Engineer: The starting design is an 87-residue minibinder against the ferredoxin subunit of a non-heme iron oxygenase from an Acidobacteriota bacterium.

The target sequence is: MPFVPALPLSALPEGERVGIRLGGHEIVLFRVDGRIHAFEDRCPHLGARLSEVGHVRAGTVICVLHCAKFDLETGRVLAIPAEEDLVRFATRVVGGTIEVELGD

The binder starts as: SAEDEFVRLTIRLFKEQFGDLDDRALARPVRALYRLIRRVGRGEARRSLEDVLRLIRRSPRLSREEKRYLVRLRREMFRATRRYVFP

This is the structural model for those sequences.
């Protein structure tokens, strides 16, 4: 599946996050240092939504539910209790619109 | 309020684990955590803690000292849950 339009870039201010539903996926978008990072909007543990309980700091995504820690660039698990990487989606900005590459 | 007290205590405990963090940046996700815990209920909250403690204790990647620290921290977070979320 090619890149799918998600939302206007202006709708996601720097340092903010948003949870969206796109092509049957629940996705969280983080805008950090001018870049868009997209993951499945679920912490692998307990089904928590990263759009709600997620915190981004120093190149990491932290789920505050159980202090699980993931790499912002790759979604790779960095700290217990997480055992599985986050599902990451590629993104781009075209004509002022954030687009997400779904892996359907 | 109980939510405010939970948020203040939880942010303190979170900063103990991760250090240099901004209280304002943590307030929103920690309030969302309060609401999630209320929504799932006491039973699910306790089972979640027990699952996490099991993972910590069985981890081959953590030293004995790291396990003790993380278990203590998670129990303190759950005490905040019992006191302020399920009084």
């Amino acid at each position: 599946m090619p890149f799918v339009p998600a939302l206007p870039l202006s709708a996601l201010p720097e340092g903010e996050r948003v949870g969206i539903r796109l092509g049957g996926h629940e996705i969280v978008l983080f805008r950090v240092d001018g870049r868009i990072h997209a993951f499945e909007d679920r912490c692998p543990h307990l089904g928590a939504r990263l759009s709600e309980v997620g915190h981004v700091r120093a190149g990491t995504v932290i789920c505050v539910l159980h202090c699980a820690k993931f790499d912002l660039e790759t979604g790779r698990v960095l700290a217990i209790p997480a055992e599985e990487d986050l599902v990451r989606f590629a993104t781009r900005v075209v004509g002022g619109t954030i687009e997400v590459e779904l892996g359907d | 309020s109980a939510e405010d007290e939970f948020v203040r205590l939880t942010i303190r405990l979170f900063k103990e684990q991760f250090g240099d963090l901004d209280d304002r940046a943590l307030a929103r996700p920690v309030r969302a955590l309060y609401r999630l815990i209320r929504r799932v209920g006491r039973g699910e909250a306790r089972r979640s803690l027990e699952d996490v403690l099991r993972l910590i204790r069985r981890s081959p990647r953590l030293s004995r000292e790291e396990k003790r620290y993380l278990v203590r921290l998670r129990r303190e977070m759950f005490r905040a849950t019992r006191r302020y979320v399920f009084p």

How does it sit?

Analyst: All structures and changes in binding here are computed, not measured. The binder's four helices gather around target residues V64, L65, H66 and C67. Helices 1 and 2 cover V64, L65 and C67 with nonpolar side chains, while helices 3 and 4 supply hydrogen bonds to H66. Toward the edges, the binder meets target R57, E16, I80 and P81.

Engineer: Taking that as the parent, what does L49→M in helix 3 do?

Analyst: Predicted affinity is essentially unchanged. Binder L49 has no consistent contact with the target, and methionine only grazes target H66. Exchanging similar nonpolar side chains at the fringe seems to matter little, and the parent stays.

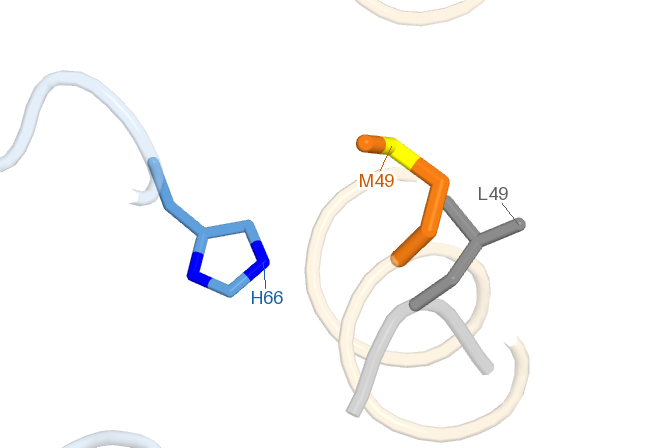
L49→M beside target H66, with the old side chain gray, the new one orange and target residues blue. Each close-up shows one of several predicted models, with close polar atoms joined by dashes; the description keeps to bonds found in a majority of the models.

Engineer: How about F18→Q in helix 1 with L36→H in helix 2?

Analyst: That brings a large predicted loss, so neither is kept. In the parent, F18 rests against target I62 and C67, and L36 against target A48 and L65. The mutant has no reliable placement, leaving its contacts unknown. More polar side chains probably suit these greasy patches poorly, though either mutation could be responsible.

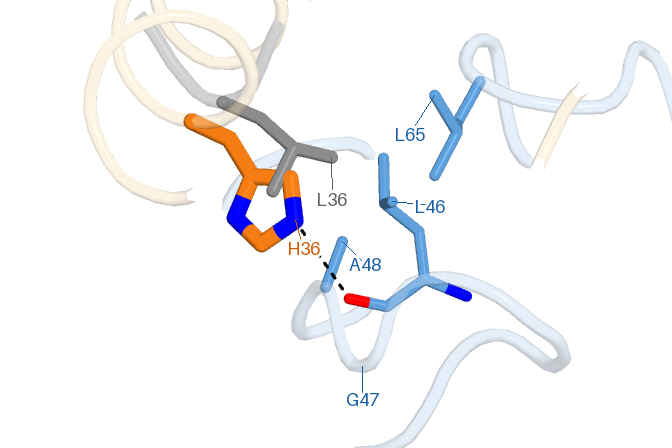
L36→H with target L46, G47, A48 and L65.

Engineer: And R28→Q in helix 2, together with I56→V in helix 3?

Analyst: The pair is expected to reduce affinity and is dropped. Binder R28 forms a salt bridge with target E16, although it also lies near the positive target R17. Binder I56 just brushes target I80. Neutral glutamine cannot keep a salt bridge, which may explain the loss, but the mutant's pose is uncertain and the mutations are not separated.

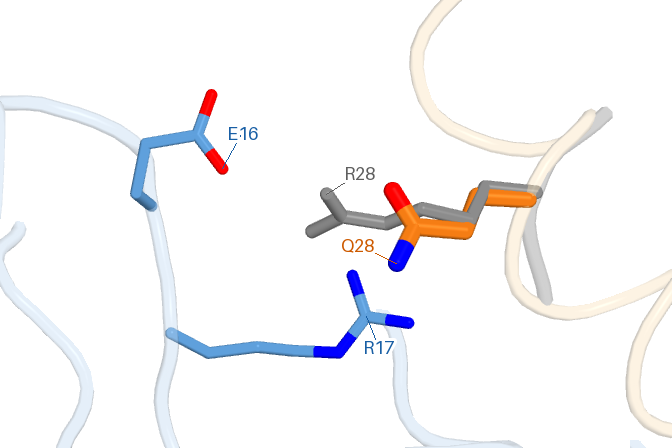
R28→Q near target E16 and R17.

Engineer: What happens with P29→A in helix 2?

Analyst: Affinity is predicted to fall, so proline stays. Its ring nestles against target V53 and V64. Alanine offers less nonpolar surface and frees the backbone, and either effect could matter. Without a dependable pose for the mutant, that remains an inference.

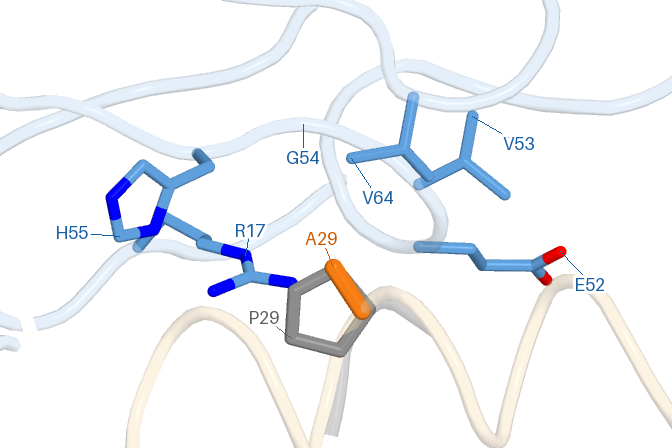
P29→A amid target R17, E52, V53, G54, H55 and V64.

Engineer: Take L55→M in helix 3 and R74→S in helix 4.

Analyst: This is a predicted loss, and the parent stands. Binder L55 lies against target P81 and E83, while R74 hydrogen-bonds to the backbone of target H66 and leans on C67. Serine is probably too short to do the same, but the mutant's position is unresolved and methionine may contribute too.

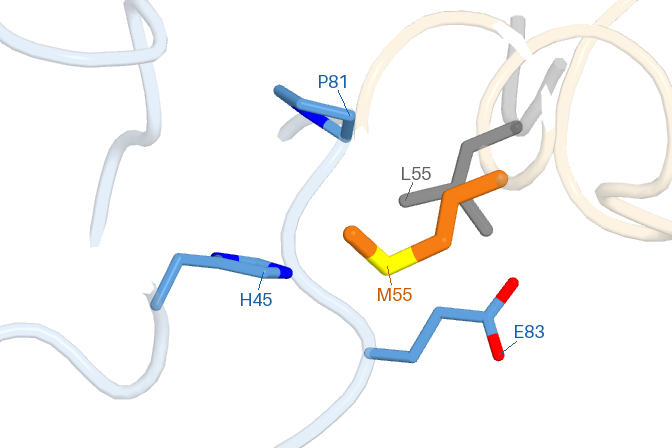
L55→M with target H45, P81 and E83.

Engineer: What about D20→I, in the loop after helix 1, with L49→Y?

Analyst: No real change in affinity is expected, and neither carries forward. Binder D20 has a salt bridge and a backbone hydrogen bond with target R57; isoleucine simply rests against that arginine. Binder L21 loses its R57 contact, while the backbone of binder A25 gains a hydrogen bond to target H55. Y49 makes no lasting contact. This edge appears able to trade one interaction for another.

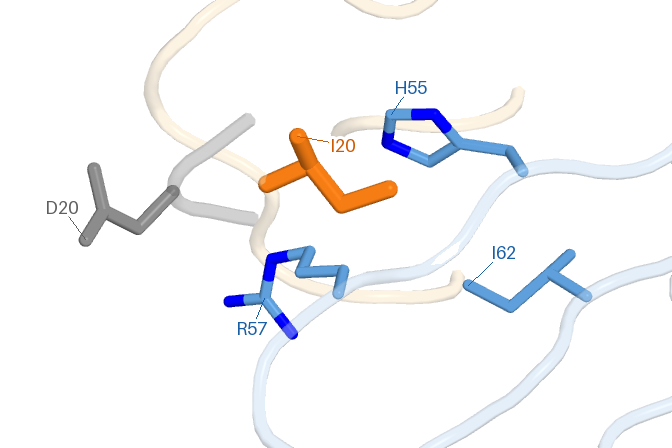
D20→I near target H55, R57 and I62.

Engineer: How does T10→M in helix 1 fare?

Analyst: It is expected to enhance affinity, and this mutant becomes the parent. Neither side chain has a steady hold on the target. Elsewhere, binder D20 loses its salt bridge to target R57, and binder M77 its contact with target C67, so contacts do not explain the gain. Methionine favors helices more than threonine does and might steady the binder.

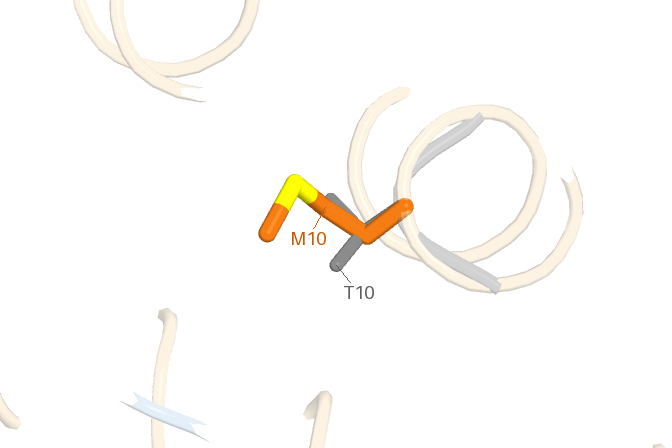
T10→M, with no target residue close enough to draw.

Engineer: On that parent, what does the binder's Q17→R in helix 1 do?

Analyst: The prediction is reduced affinity, so glutamine remains. It lightly touches target C67, whereas arginine skims target A79 and I80, and binder M77 regains C67. A positive charge beside those nonpolar residues may be unhelpful, but such faint contacts give no firm explanation.

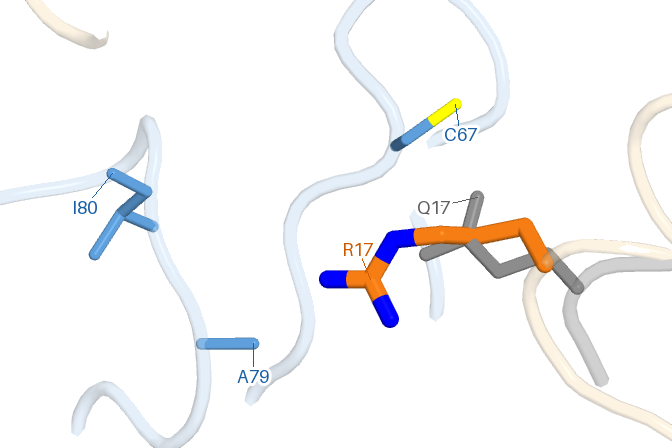
Binder Q17→R with target C67, A79 and I80.

Engineer: Suppose F14→I in helix 1 is paired with A32→L in helix 2.

Analyst: Predicted affinity drops sharply, and both are discarded. Binder F14 covers target V64 and C67, and A32 sits against target E52. The mutant cannot be placed with confidence. Isoleucine branches near the backbone and may lack the ring's reach, or leucine may crowd E52; the pair cannot tell us which.

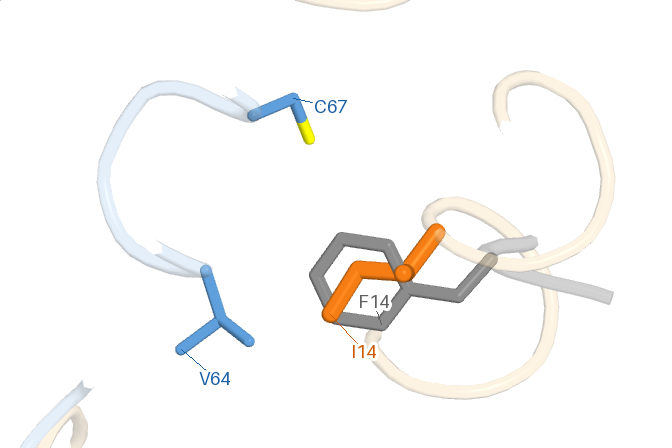
F14→I beside target V64 and C67.

Engineer: What does V52→S do in the binder's helix 3?

Analyst: It causes a large predicted loss and is not kept. Valine fits against target H45, H66 and P81. Serine keeps only glancing contact with H66 and P81, and the return of binder M77 to target C67 does not compensate. Those target rings seem to need a nonpolar side chain filling the space among them.

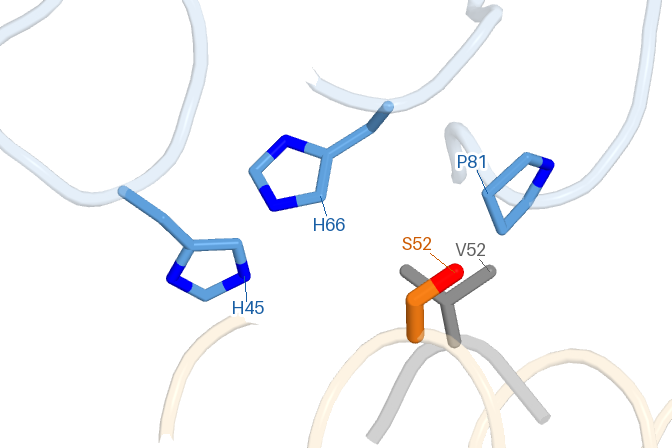
V52→S among target H45, H66 and P81.

Engineer: And L70→Q in helix 4?

Analyst: Here there is a predicted gain, so Q70 joins M10 in the parent. Neither leucine nor glutamine consistently meets the target. Binder M77 settles against target C67 again, but that also happens in mutants with predicted losses, so the contacts leave this result unexplained.

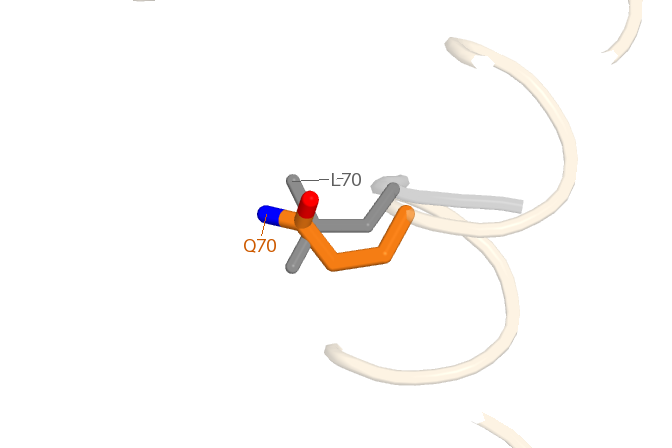
L70→Q, with no target residue near enough to show.

Engineer: What comes of F18→Y with A32→G?

Analyst: Together they are expected to reduce affinity greatly, and the parent is retained. Binder F18 now lies against target C67 and K69. Tyrosine keeps those contacts, adds target I62 and hydrogen-bonds to the C67 backbone. Glycine, lacking alanine's methyl group, only grazes target E52 and V53 and may loosen helix 2. That makes it a plausible cause, though tyrosine is not cleared by having more contacts.

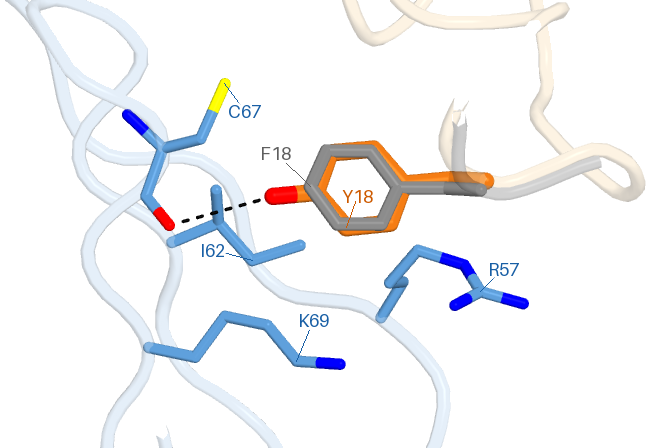
F18→Y with target R57, I62, C67 and K69.

Engineer: Does V30→I in helix 2 change anything?

Analyst: The predicted effect is negligible, so valine stays. Both side chains make only passing contact with target V64. The extra carbon apparently finds nothing useful to fill.

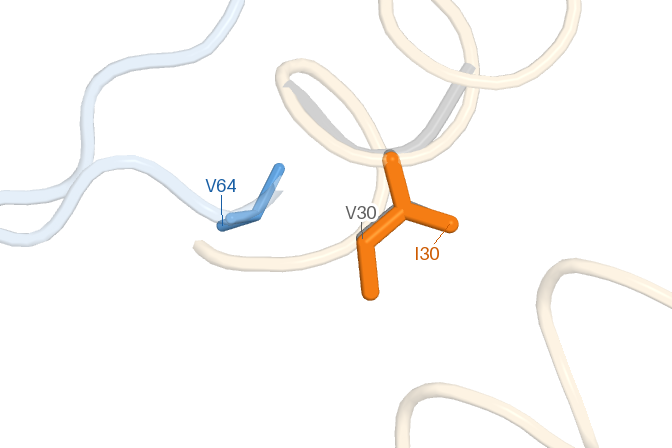
V30→I next to target V64.

Engineer: How does the binder take R74→F?

Analyst: A steep loss of affinity is predicted, and it is set aside. Arginine donates a hydrogen bond to the backbone of target H66. Phenylalanine presses against H66 but has no donor in its side chain, suggesting that nonpolar contact cannot replace that bond.

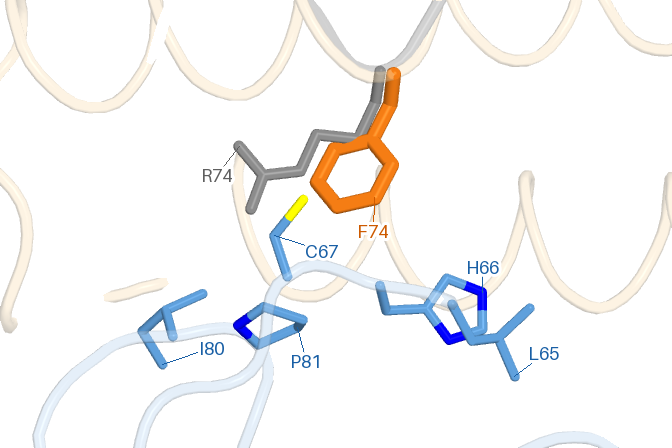
R74→F with target L65, H66, C67, I80 and P81.

Engineer: What about F14→M with M77→K in helix 4?

Analyst: Expected affinity holds about level, and the parent is unchanged. Methionine covers target V64 and C67 as phenylalanine does, so an aromatic ring seems unnecessary there. Lysine has only a slight touch on C67, where M77 makes fuller contact, while binder Q17 closes in on that cysteine.

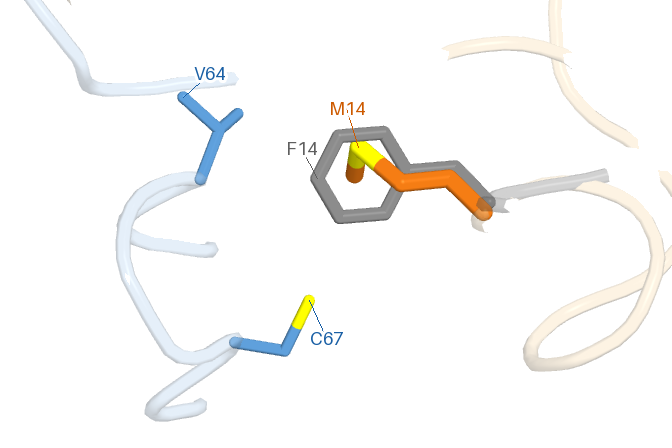
F14→M against target V64 and C67.

Engineer: And R74→Q with T81→Y, both in helix 4?

Analyst: This pair gives a predicted gain and enters the parent. Glutamine preserves the hydrogen bond to the target H66 backbone, also bonds to its side chain and lies snugly against it. An amide can both donate and accept, which suits histidine. Binder T81 has no stable contact, Y81 brushes target L65, and binder M77 leaves target C67. Glutamine is the likelier contributor, but neither mutation is isolated.

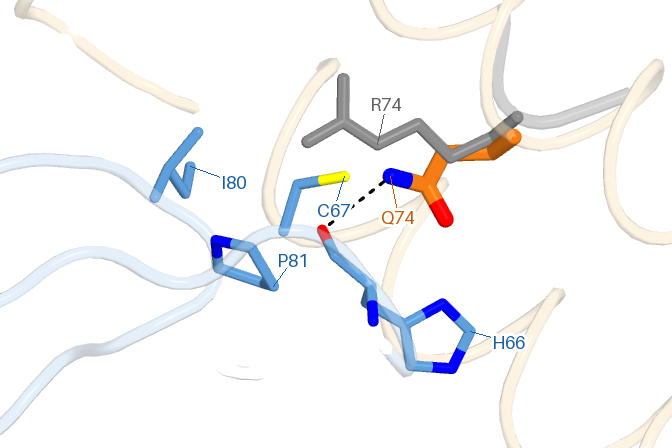
R74→Q with target H66, C67, I80 and P81.

Engineer: From there, what does Q74→N do?

Analyst: It is expected to reduce affinity, so Q74 stays. Asparagine still hydrogen-bonds to the side chain of target H66, but loses the backbone bond and the close packing. It carries the same amide on a chain one carbon shorter, so reach appears to matter.

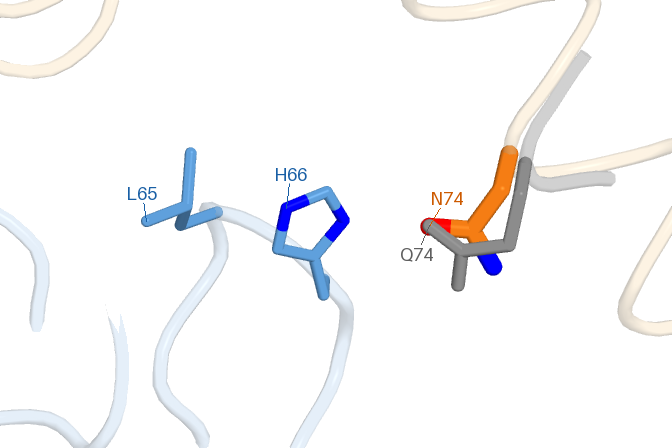
Q74→N beside target L65 and H66.

Engineer: How about A32→F with S59→M, in the loop after helix 3?

Analyst: The predicted loss is large, and neither is adopted. Phenylalanine meets target E52 as alanine does, and methionine turns serine's faint touch on target I80 into fuller contact. Binder Q70 also reaches I80, M77 returns to target C67, and the D20 backbone bonds to target R57. These added contacts do not account for a loss. A bulky ring beside acidic E52 may fit poorly, but the two mutations are confounded.

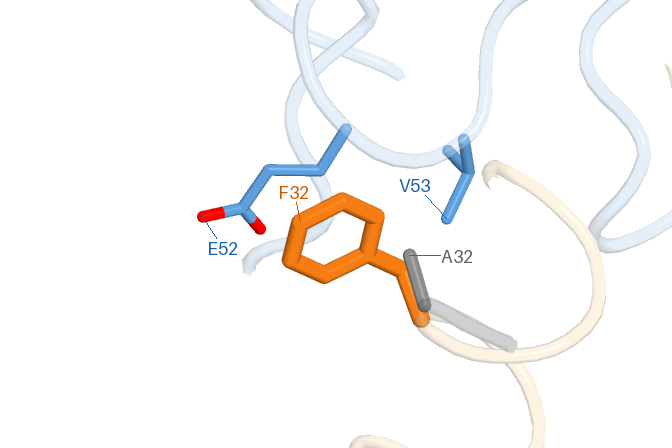
A32→F near target E52 and V53.

Engineer: Which design comes out best overall?

Analyst: The one carrying T10→M, L70→Q, R74→Q and T81→Y. Its predicted affinity is far above that of the start, and its modelled interface is confident.

Its sequence is: SAEDEFVRLMIRLFKEQFGDLDDRALARPVRALYRLIRRVGRGEARRSLEDVLRLIRRSPRLSREEKRYQVRLQREMFRAYRRYVFP

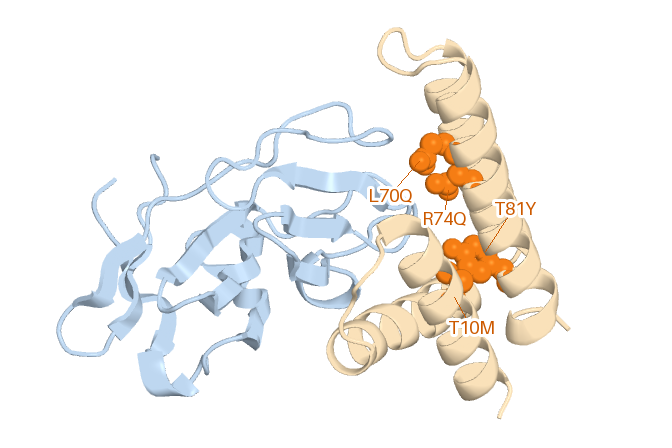
The final complex, with the target pale blue, the binder pale orange and side chains that differ from the start as orange spheres.

Engineer: So what does this target want from a binder?

Analyst: The predictions favor nonpolar cover around target V64 to C67, with well-placed hydrogen bonds to H66. At binder position 74, that means a donor long enough to reach the H66 backbone: glutamine is in the best design, arginine also reaches, and asparagine and phenylalanine are disfavored. Binder S48 bonds to H66 too, though it is never varied.

The clearest packing preferences are binder V52 among target H45, H66 and P81, and binder P29 against target V53 and V64. Binder position 14 seems to accept phenylalanine or methionine, while F18, L33, L36 and L55 extend the nonpolar face. At the rim, binder R28 and R58 pair with target E16 and E83. Binder M10 and Q70 are favored without steady target contact, and positions 20, 30 and 49 look tolerant.

The predictions argue against shrinking the central nonpolar residues or making them polar, and against arginine at binder position 17. They also favor leaving binder A32 alone, although every replacement there comes with another mutation. Extra contacts alone are no assurance of a predicted gain.